# Reading an antibody interface on a Nocardia DUF4254 protein

The binder covers a surface with three parts: a charged helix rich in arginine, the loop that follows it, and a neighbouring, mostly helical patch of aromatic and small nonpolar residues. This surface belongs to a DUF4254 domain-containing protein from Nocardia, and the binder is an antibody Fv. All structures and binding effects here are computed predictions, not measurements.

Target sequence: MSVAMMNEQPLFPNAEHLRRAFRGDAVALPLPGLADAASAMISVHHQRREALQQLHAPDALSANALRQAVREFTAAEAQLTTLATAIDQSVVRVLRSRPHVAGVWHTETVGSIVSRLAELWLNYLDSQTHEDAYRVARISDAYNCLVAELTTGRRLPPDM

Starting design: VH: EVQLVQSGAEVKKPGSSVKVSCKASGYTFTNLEISWVRQAPGQGLEWMGEIDTVLGAIYYAQKFQGRVTITADESTSTAYMELSSLRSEDTAVYYCAREDMKGLIILDYWGQGTLVTVSS VL: NFMLTQPHSVSESPGKTVTISCTRSSGSIGDYSVQWYQQRPGSAPTTVIYRNDQRPSGVPDRFSGSIDSSSNSASLTISGLKTEDEADYYCQSSGDDGLTYVFGGGTKLTVL

The predicted pose of the binder on its target:
């Protein structure tokens, strides 16, 4: 990769940009729809976790409260799928406009990795443990590798 | 309670280097997300860079690129900022700062500051 | 490199309202969140506004922040000025890479 290519604005946000988006910071980088979806994923993951916590406290719940918790969990799961799909569609749009990419195979993994990063980031903020920090670091590395490969026109191995 | 405690004041000659430490305490496990900000006497705040040990990333302000090195030692919960090729205009108070525990406020906890004086 | 330009000083009487501006020289002010810091002499800065218009816990509601896209600027407004508000005030935002930060030059607020 030449030095001139390193001076251009990146095609995708890196993991640090995503972390700032999770914090609610404005991030005006390529794929602003990706940053918006990532920011929204934090609140949806919080809703999902709250619903799960209610479902794991059975002696405190009425039948109505249980139904509401299942409804909130199901809605959160559906919303996360919608957000991940929106991210993947944005990635396809950017890659389709570039000459070295025809028929991008699996952009769904970008959306799913961002969703996993949002979830692990939320867990880390709550626990502040080395284990949760490590999980964030691992998924962040996977994300950074994936977007680097997409930028250069190389695909990551499927098991990443 | 989160605290950032910095090393003591230093007097340096032009052309030398200084290394300021910032020890974090007050939480169960050590993950360092530390920014460095300086302030020359009577002047404004100037962001120098940050280290994010969770993501393994370091970012520097362009003005300091090549002269500043930010590192961290997770085992001692300590971040370091080293500034080389010191000049008289590097005389300043150097602060470390980090985000709040909820990750909402970027520079919420600040160290007490370390005065570095560069004089011949 | 872009700059965040603030007035060097402002002054106003107790009980009045003051507004401190922060103008971005390139790029859009709305593209990156703006923070505001208060610094009293001899002390480290403290955050009074984050993410353009949010107040940390413990900051009085007479402190408010806003963005004006037409002038490419952010503003800190302090109503009901008190003598303890006398301090230096800094804005801060991100560089165009979204990874680095830049402070404004600072504004000395005098309450007379």
């Amino acid at each position: 990769m030449s030095v001139a290519m390193m001076n251009e604005q990146p095609l995708f946000p890196n993991a640090e940009h995503l972390r700032r988006a999770f914090r609610g910071d404005a991030v005006a980088l390529p794929l602003p729809g990706l940053a918006d979806a990532a920011s929204a994923m934090i609140s949806v993951h919080h809703q999902r976790r709250e619903a799960l916590q209610q479902l794991h406290a059975p002696d405190a719940l009425s039948a109505n409260a249980l139904r509401q918790a299942v409804r909130e969990f199901t809605a959160a799961e559906a919303q996360l799928t919608t957000l991940a799909t929106a991210i993947d569609q944005s990635v396809v749009r950017v890659l389709r406009s570039r000459p070295h990419v025809a028929g991008v195979w699996h952009t769904e993994t970008v959306g799913s990795i961002v969703s996993r990063l949002a979830e692990l980031w939320l867990n880390y903020l709550d626990s502040q443990t080395h284990e949760d920090a490590y999980r964030v670091a691992r998924i962040s590395d996977a994300y950074n590798c994936l977007v680097a490969e997409l930028t250069t026109g190389r695909r990551l191995p499927p098991d990443m | 309670e989160v605290q950032l405690v910095q090393s003591g004041a230093e007097v340096k000659k032009p052309g030398s280097s200084v290394k300021v430490s910032c020890k974090a305490s007050g939480y169960t496990f050590t993950n360092l997300e530390i920014s460095w900000v300086r302030q020359a006497p009577g002047q404004g705040l100037e962001w120098m860079g940050e280290i994010d040990t969770v993501l393994g990333a370091i970012y520097y302000a362009q003005k300091f690129q090549g002269r500043v090195t930010i590192t961290a030692d997770e085992s001692t919960s300590t971040a370091y900022m080293e500034l080389s090729s010191l000049r008289s205009e590097d005389t300043a108070v150097y602060y470390c700062a980090r985000e709040d525990m909820k990750g909402l406020i970027i520079l919420d906890y600040w160290g007490q500051g370390t005065l570095v004086t560069v004089s011949s | 490199n872009f700059m965040l330009t603030q007035p060097h000083s402002v002054s106003e009487s107790p009980g009045k309202t003051v507004t401190i501006s922060c103008t971005r020289s390139s790029g859009s002010i709305g593209d990156y969140s703006v923070q505001w810091y208060q610094q009293r002499p001899g002390s480290a800065p403290t955050t009074v506004i984050y993410r353009n218009d949010q107040r940390p816990s413990g900051v009085p509601d007479r402190f408010s922040g806003s963005i004006d896209s037409s002038s490419n600027s952010a503003s800190l407004t302090i109503s009901g000025l008190k003598t303890e508000d006398e301090a230096d005030y800094y804005c801060q935002s991100s560089g165009d890479d979204g990874l680095t930060y830049v402070f404004g030059g600072g504004t000395k607020l005098t309450v007379l």

Numbering runs sequentially along each chain rather than following an antibody scheme. The starting design serves as the first lead.

## 1. Light-chain glycine 98 to lysine

Light-chain Gly98, in CDR-L3, hydrogen-bonds through its backbone to target Arg20. How would binding shift with lysine here?

It would likely weaken greatly. The variant cannot be placed reliably on the target. The site may lack room for a large side chain, or need a backbone shape that glycine adopts easily.

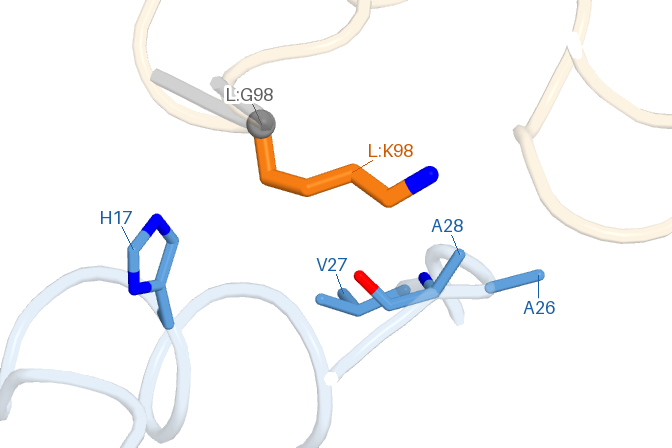
Light-chain glycine 98 (gray) to lysine (orange), with target His17, Ala26, Val27 and Ala28 in blue. In every panel, a dashed line is a polar contact in that particular model; the description keeps to bonds found in a majority of the models.

## 2. Heavy-chain glutamate 99 to aspartate

Heavy-chain Glu99, in CDR-H3, forms salt bridges with target Arg19 and Arg23. Does aspartate improve affinity?

No, predicted affinity drops sharply, and no dependable complex emerges. Aspartate keeps the charge but is one carbon shorter, which suggests that the acid needs glutamate's reach.

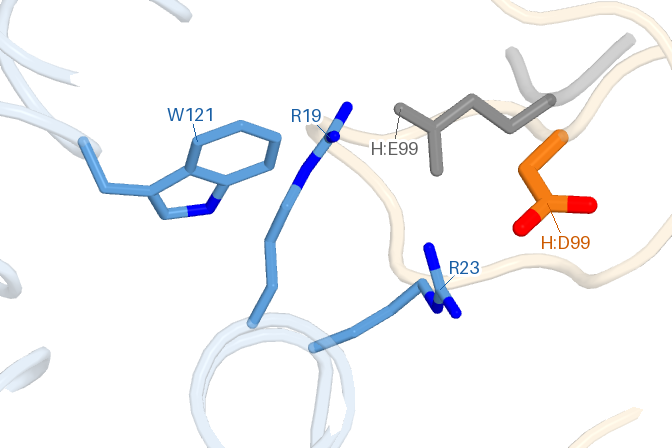
Heavy-chain glutamate 99 to aspartate, overlaid on the lead's pose, with target Arg19, Arg23 and Trp121.

## 3. Light-chain serine 33 to tyrosine

Light-chain Ser33, in CDR-L1, rests against target Asp25 and hydrogen-bonds to the backbone of target Ala26. Is the tyrosine variant a stronger binder than the current lead?

No, it is predicted to be far weaker, with its position on the target uncertain. A bulky ring probably cannot fit where serine approaches the target's loop so closely.

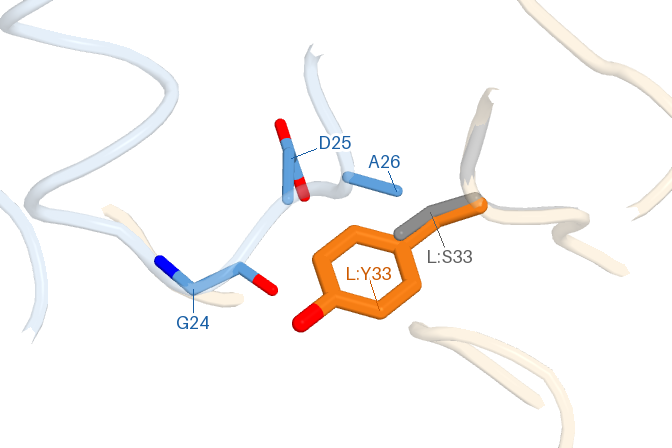
Light-chain serine 33 to tyrosine, overlaid on the lead's pose, with target Gly24, Asp25 and Ala26.

## 4. Light-chain aspartate 31 to tyrosine

Light-chain Asp31, in CDR-L1, lies against target Ala28, and their backbones share a hydrogen bond. After a change to tyrosine, does binding go down?

Yes, predicted binding falls steeply, and the new contacts cannot be trusted. Tyrosine has the same backbone groups, but its bulk or the lost charge may shift the two loops out of alignment.

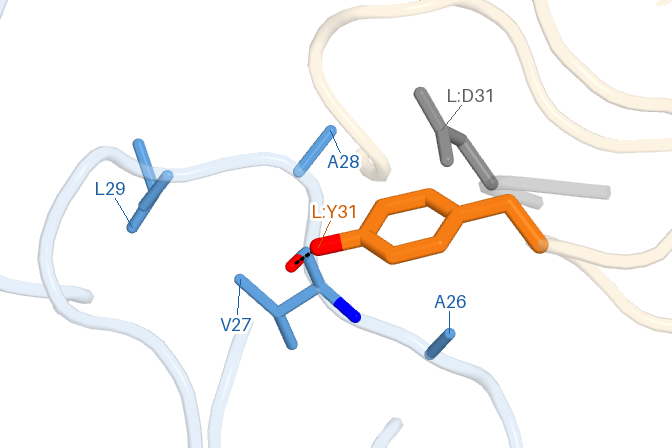
Light-chain aspartate 31 to tyrosine, with target Ala26, Val27, Ala28 and Leu29.

## 5. Heavy-chain aspartate 52 to glutamate

Heavy-chain Asp52, in CDR-H2, forms a salt bridge with target Arg19 while sitting near the like charge of target Glu16. How would binding respond to glutamate?

It would probably weaken a great deal. No clear binding arrangement is found. The longer acid might overshoot the arginine or carry its charge closer to the target's glutamate.

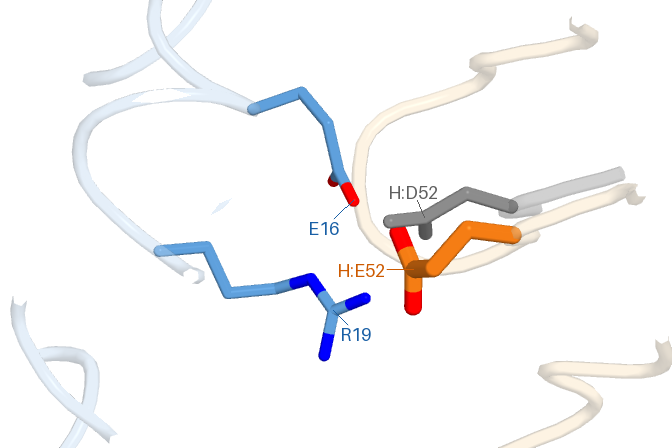
Heavy-chain aspartate 52 to glutamate, with target Glu16 and Arg19.

## 6. Heavy-chain leucine 55 to asparagine

Heavy-chain Leu55, in CDR-H2, nestles against target Ala15 and Glu16. Can you tell whether asparagine improves affinity?

It does not: computed affinity drops heavily, leaving the complex poorly defined. Asparagine is similar in size but polar, so it plausibly gives up nonpolar packing against the helix.

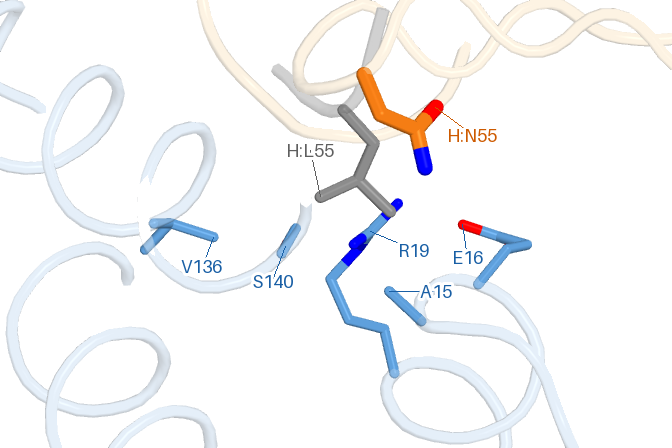
Heavy-chain leucine 55 to asparagine, with target Ala15, Glu16, Arg19, Val136 and Ser140.

## 7. Light-chain arginine 51 to serine

Light-chain Arg51, in CDR-L2, hydrogen-bonds to the backbone of target Arg23 and leans on target Gly24. Does the serine variant bind more strongly than the current lead?

No, it is modelled as much weaker, with no reliable placement. Serine is probably too short to reach the end of the target's helix as arginine does.

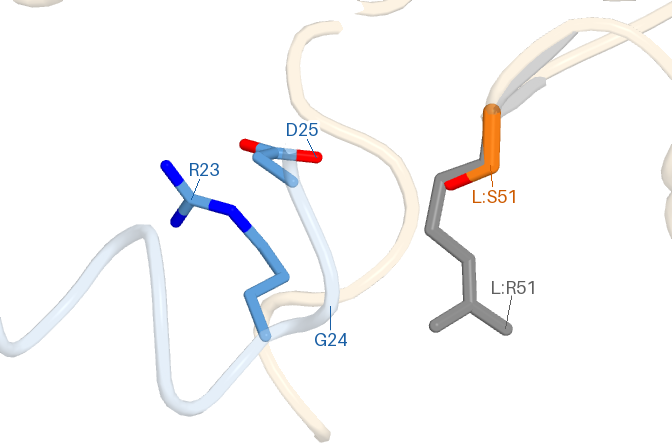
Light-chain arginine 51 to serine, overlaid on the lead's pose, with target Arg23, Gly24 and Asp25.

## 8. Heavy-chain glutamate 33 to phenylalanine

Heavy-chain Glu33, in CDR-H1, lies along target Arg19 and forms a salt bridge with it. With phenylalanine in its place, does binding decline?

Yes, a large decline is expected, and the way this variant binds is unresolved. The likely cost is a lost salt bridge, along with a nonpolar ring crowded among charged groups.

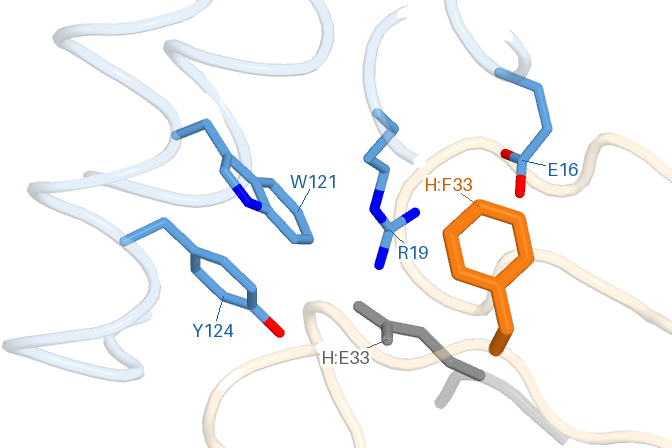
Heavy-chain glutamate 33 to phenylalanine, overlaid on the lead's pose, with target Glu16, Arg19, Trp121 and Tyr124.

## 9. Heavy-chain glutamate 99 to isoleucine

Heavy-chain Glu99 pairs its charge with target Arg19 and Arg23. What would isoleucine do to binding?

Binding would likely weaken severely. The model offers no trustworthy contacts, but isoleucine cannot form salt bridges. Together with the aspartate result, this suggests that the position needs both charge and length.

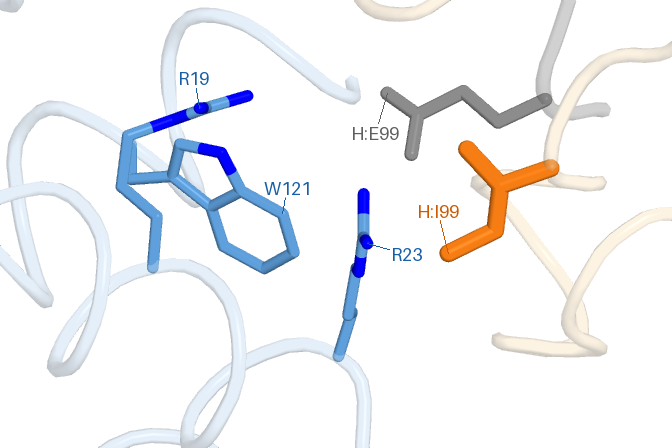
Heavy-chain glutamate 99 to isoleucine, with target Arg19, Arg23 and Trp121.

## 10. Heavy-chain phenylalanine 29 to glutamine

Heavy-chain Phe29, in CDR-H1, only grazes target His130. Does glutamine raise affinity?

Yes, predicted affinity improves, and this variant replaces the starting design as the current lead. Heavy-chain Gln29 settles against target Gln128. Elsewhere, heavy-chain Asn31 gains contact with target Ala133, while light-chain Ser33 loses its packing against target Asp25. A flexible, polar side chain may suit this edge of the interface better than a little-used ring.

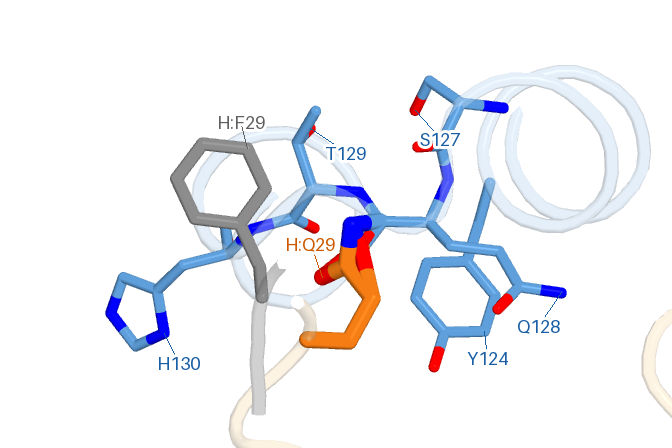
Heavy-chain phenylalanine 29 to glutamine, with target Tyr124, Ser127, Gln128, Thr129 and His130.

## 11. Light-chain glycine 98 to leucine

The backbone of light-chain Gly98 still hydrogen-bonds to target Arg20. Is the leucine variant a stronger binder than the current lead?

No, it is predicted to be far weaker and has no convincing bound position. Since neutral leucine and charged lysine both fare badly, size or backbone shape is a likelier cause than charge.

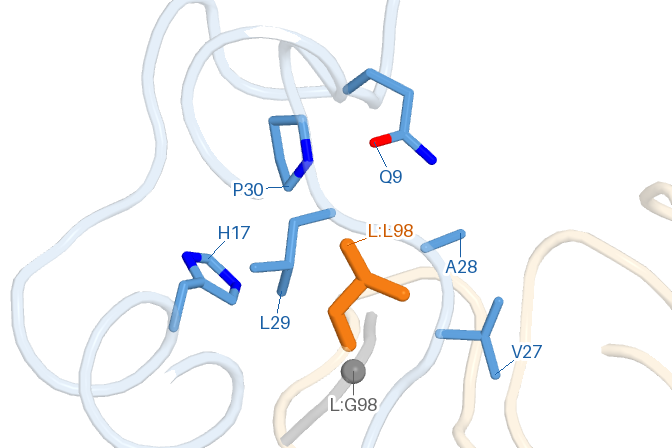
Light-chain glycine 98 to leucine, with target Gln9, His17 and Val27 through Pro30.

## 12. Light-chain tyrosine 101 to tryptophan

In the current lead, light-chain Tyr101 of CDR-L3 rests on target Arg20 and hydrogen-bonds to both it and target Arg23. After a change to tryptophan, does binding go down?

Yes, predicted binding goes down. Tryptophan keeps the packing against target Arg20 but loses the hydrogen bonds, suggesting that tyrosine's hydroxyl adds something a larger ring cannot replace.

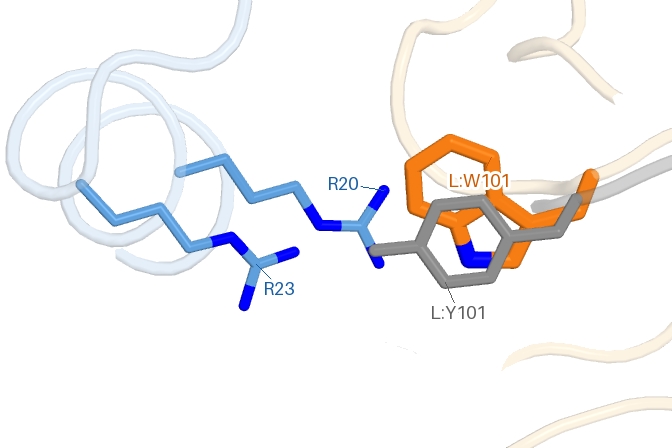
Light-chain tyrosine 101 to tryptophan, with target Arg20 and Arg23.

## 13. Light-chain leucine 99 to tyrosine

Light-chain Leu99, in CDR-L3, fits against target Glu16 and His17, and its backbone hydrogen-bonds to target Arg20. How would binding shift with tyrosine?

It would probably weaken greatly, and the modelled complex is too uncertain to read. The longer, rigid ring may push CDR-L3 away from the helix, disturbing its backbone hydrogen bonds as well.

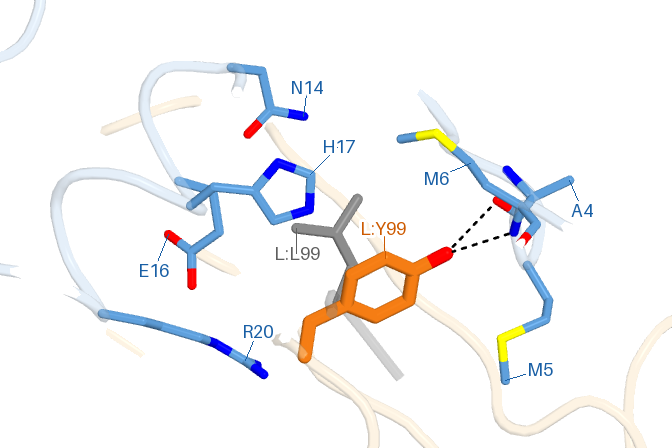
Light-chain leucine 99 to tyrosine, with target residues including Asn14, Glu16, His17 and Arg20.

## 14. Heavy-chain leucine 104 to glycine

Heavy-chain Leu104, in CDR-H3, makes only glancing contact with target Arg23. Would you expect glycine to improve affinity?

Yes, computed affinity improves greatly, and this variant, which retains heavy-chain Gln29, becomes the current lead. The glycine merely brushes target Arg23 and Asp25, so its own contacts do not explain the gain.

Nearby, heavy-chain Met101 now lies against target Tyr124 and Leu125, giving up a backbone hydrogen bond to target Gln128. Light-chain Arg51 gains a salt bridge with target Asp25. Removing leucine may provide the room or flexibility for these residues to settle more closely.

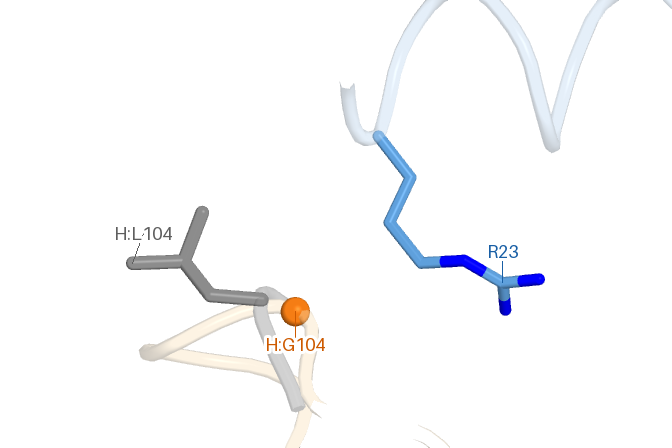
Heavy-chain leucine 104 to glycine, with target Arg23.

## 15. Light-chain tyrosine 32 to tryptophan

Light-chain Tyr32, in CDR-L1, covers target Val27 and Ala28. Is the tryptophan variant a stronger binder than the current lead?

No, it is predicted to be about equivalent, so tyrosine stays. Tryptophan touches the same residues, suggesting that either ring supplies enough surface.

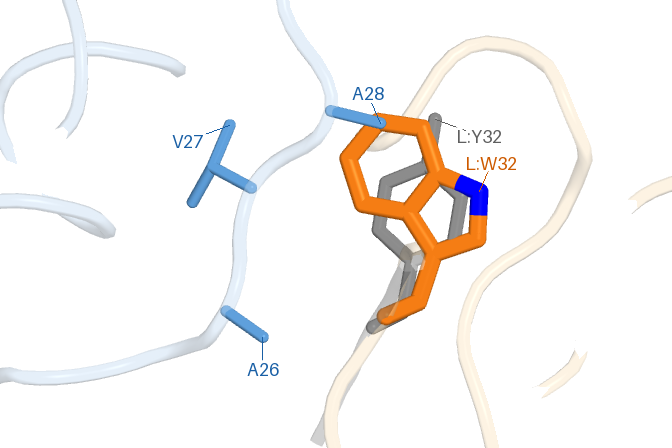
Light-chain tyrosine 32 to tryptophan, with target Ala26, Val27 and Ala28.

## What this target wants from a binder

The best design carries two heavy-chain changes, phenylalanine 29 to glutamine and leucine 104 to glycine, and is predicted to bind far better than the start.

Final design: VH: EVQLVQSGAEVKKPGSSVKVSCKASGYTQTNLEISWVRQAPGQGLEWMGEIDTVLGAIYYAQKFQGRVTITADESTSTAYMELSSLRSEDTAVYYCAREDMKGGIILDYWGQGTLVTVSS VL: NFMLTQPHSVSESPGKTVTISCTRSSGSIGDYSVQWYQQRPGSAPTTVIYRNDQRPSGVPDRFSGSIDSSSNSASLTISGLKTEDEADYYCQSSGDDGLTYVFGGGTKLTVL

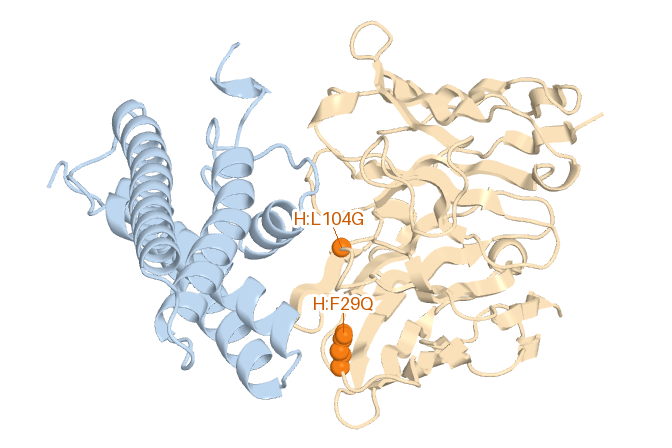
The final complex, with the target pale blue, the binder pale orange, and the changes at heavy-chain positions 29 and 104 as orange spheres.

At the charged helix, the predictions favor precisely placed acids. Heavy-chain Glu33, Glu50, Asp52 and Glu99 form a salt-bridge network with target Arg19, Arg20 and Arg23, although position 50 is untested. Around them, the preference is for leucine at heavy-chain 55 and light-chain 99, glycine at light-chain 98, and tyrosine at light-chain 101.

Along the target's loop, they favor a close approach to the backbone, with compact Asp31 and Ser33 and long Arg51 on the light chain. Either tyrosine or tryptophan serves at light-chain 32.

At the neighbouring patch, heavy-chain Val54 and Met101, neither of them varied, provide nonpolar contact around target Tyr124. The predictions favor glutamine at heavy-chain 29, which hydrogen-bonds to target Gln128 in the final model, and glycine at heavy-chain 104, which may help CDR-H3 settle.

They argue against removing or resizing the tested acids, shortening light-chain Arg51, making heavy-chain Leu55 polar, or adding bulk at light-chain 31, 33, 98, 99 and 101. Both predicted gains come from replacing large nonpolar side chains that scarcely reach the target.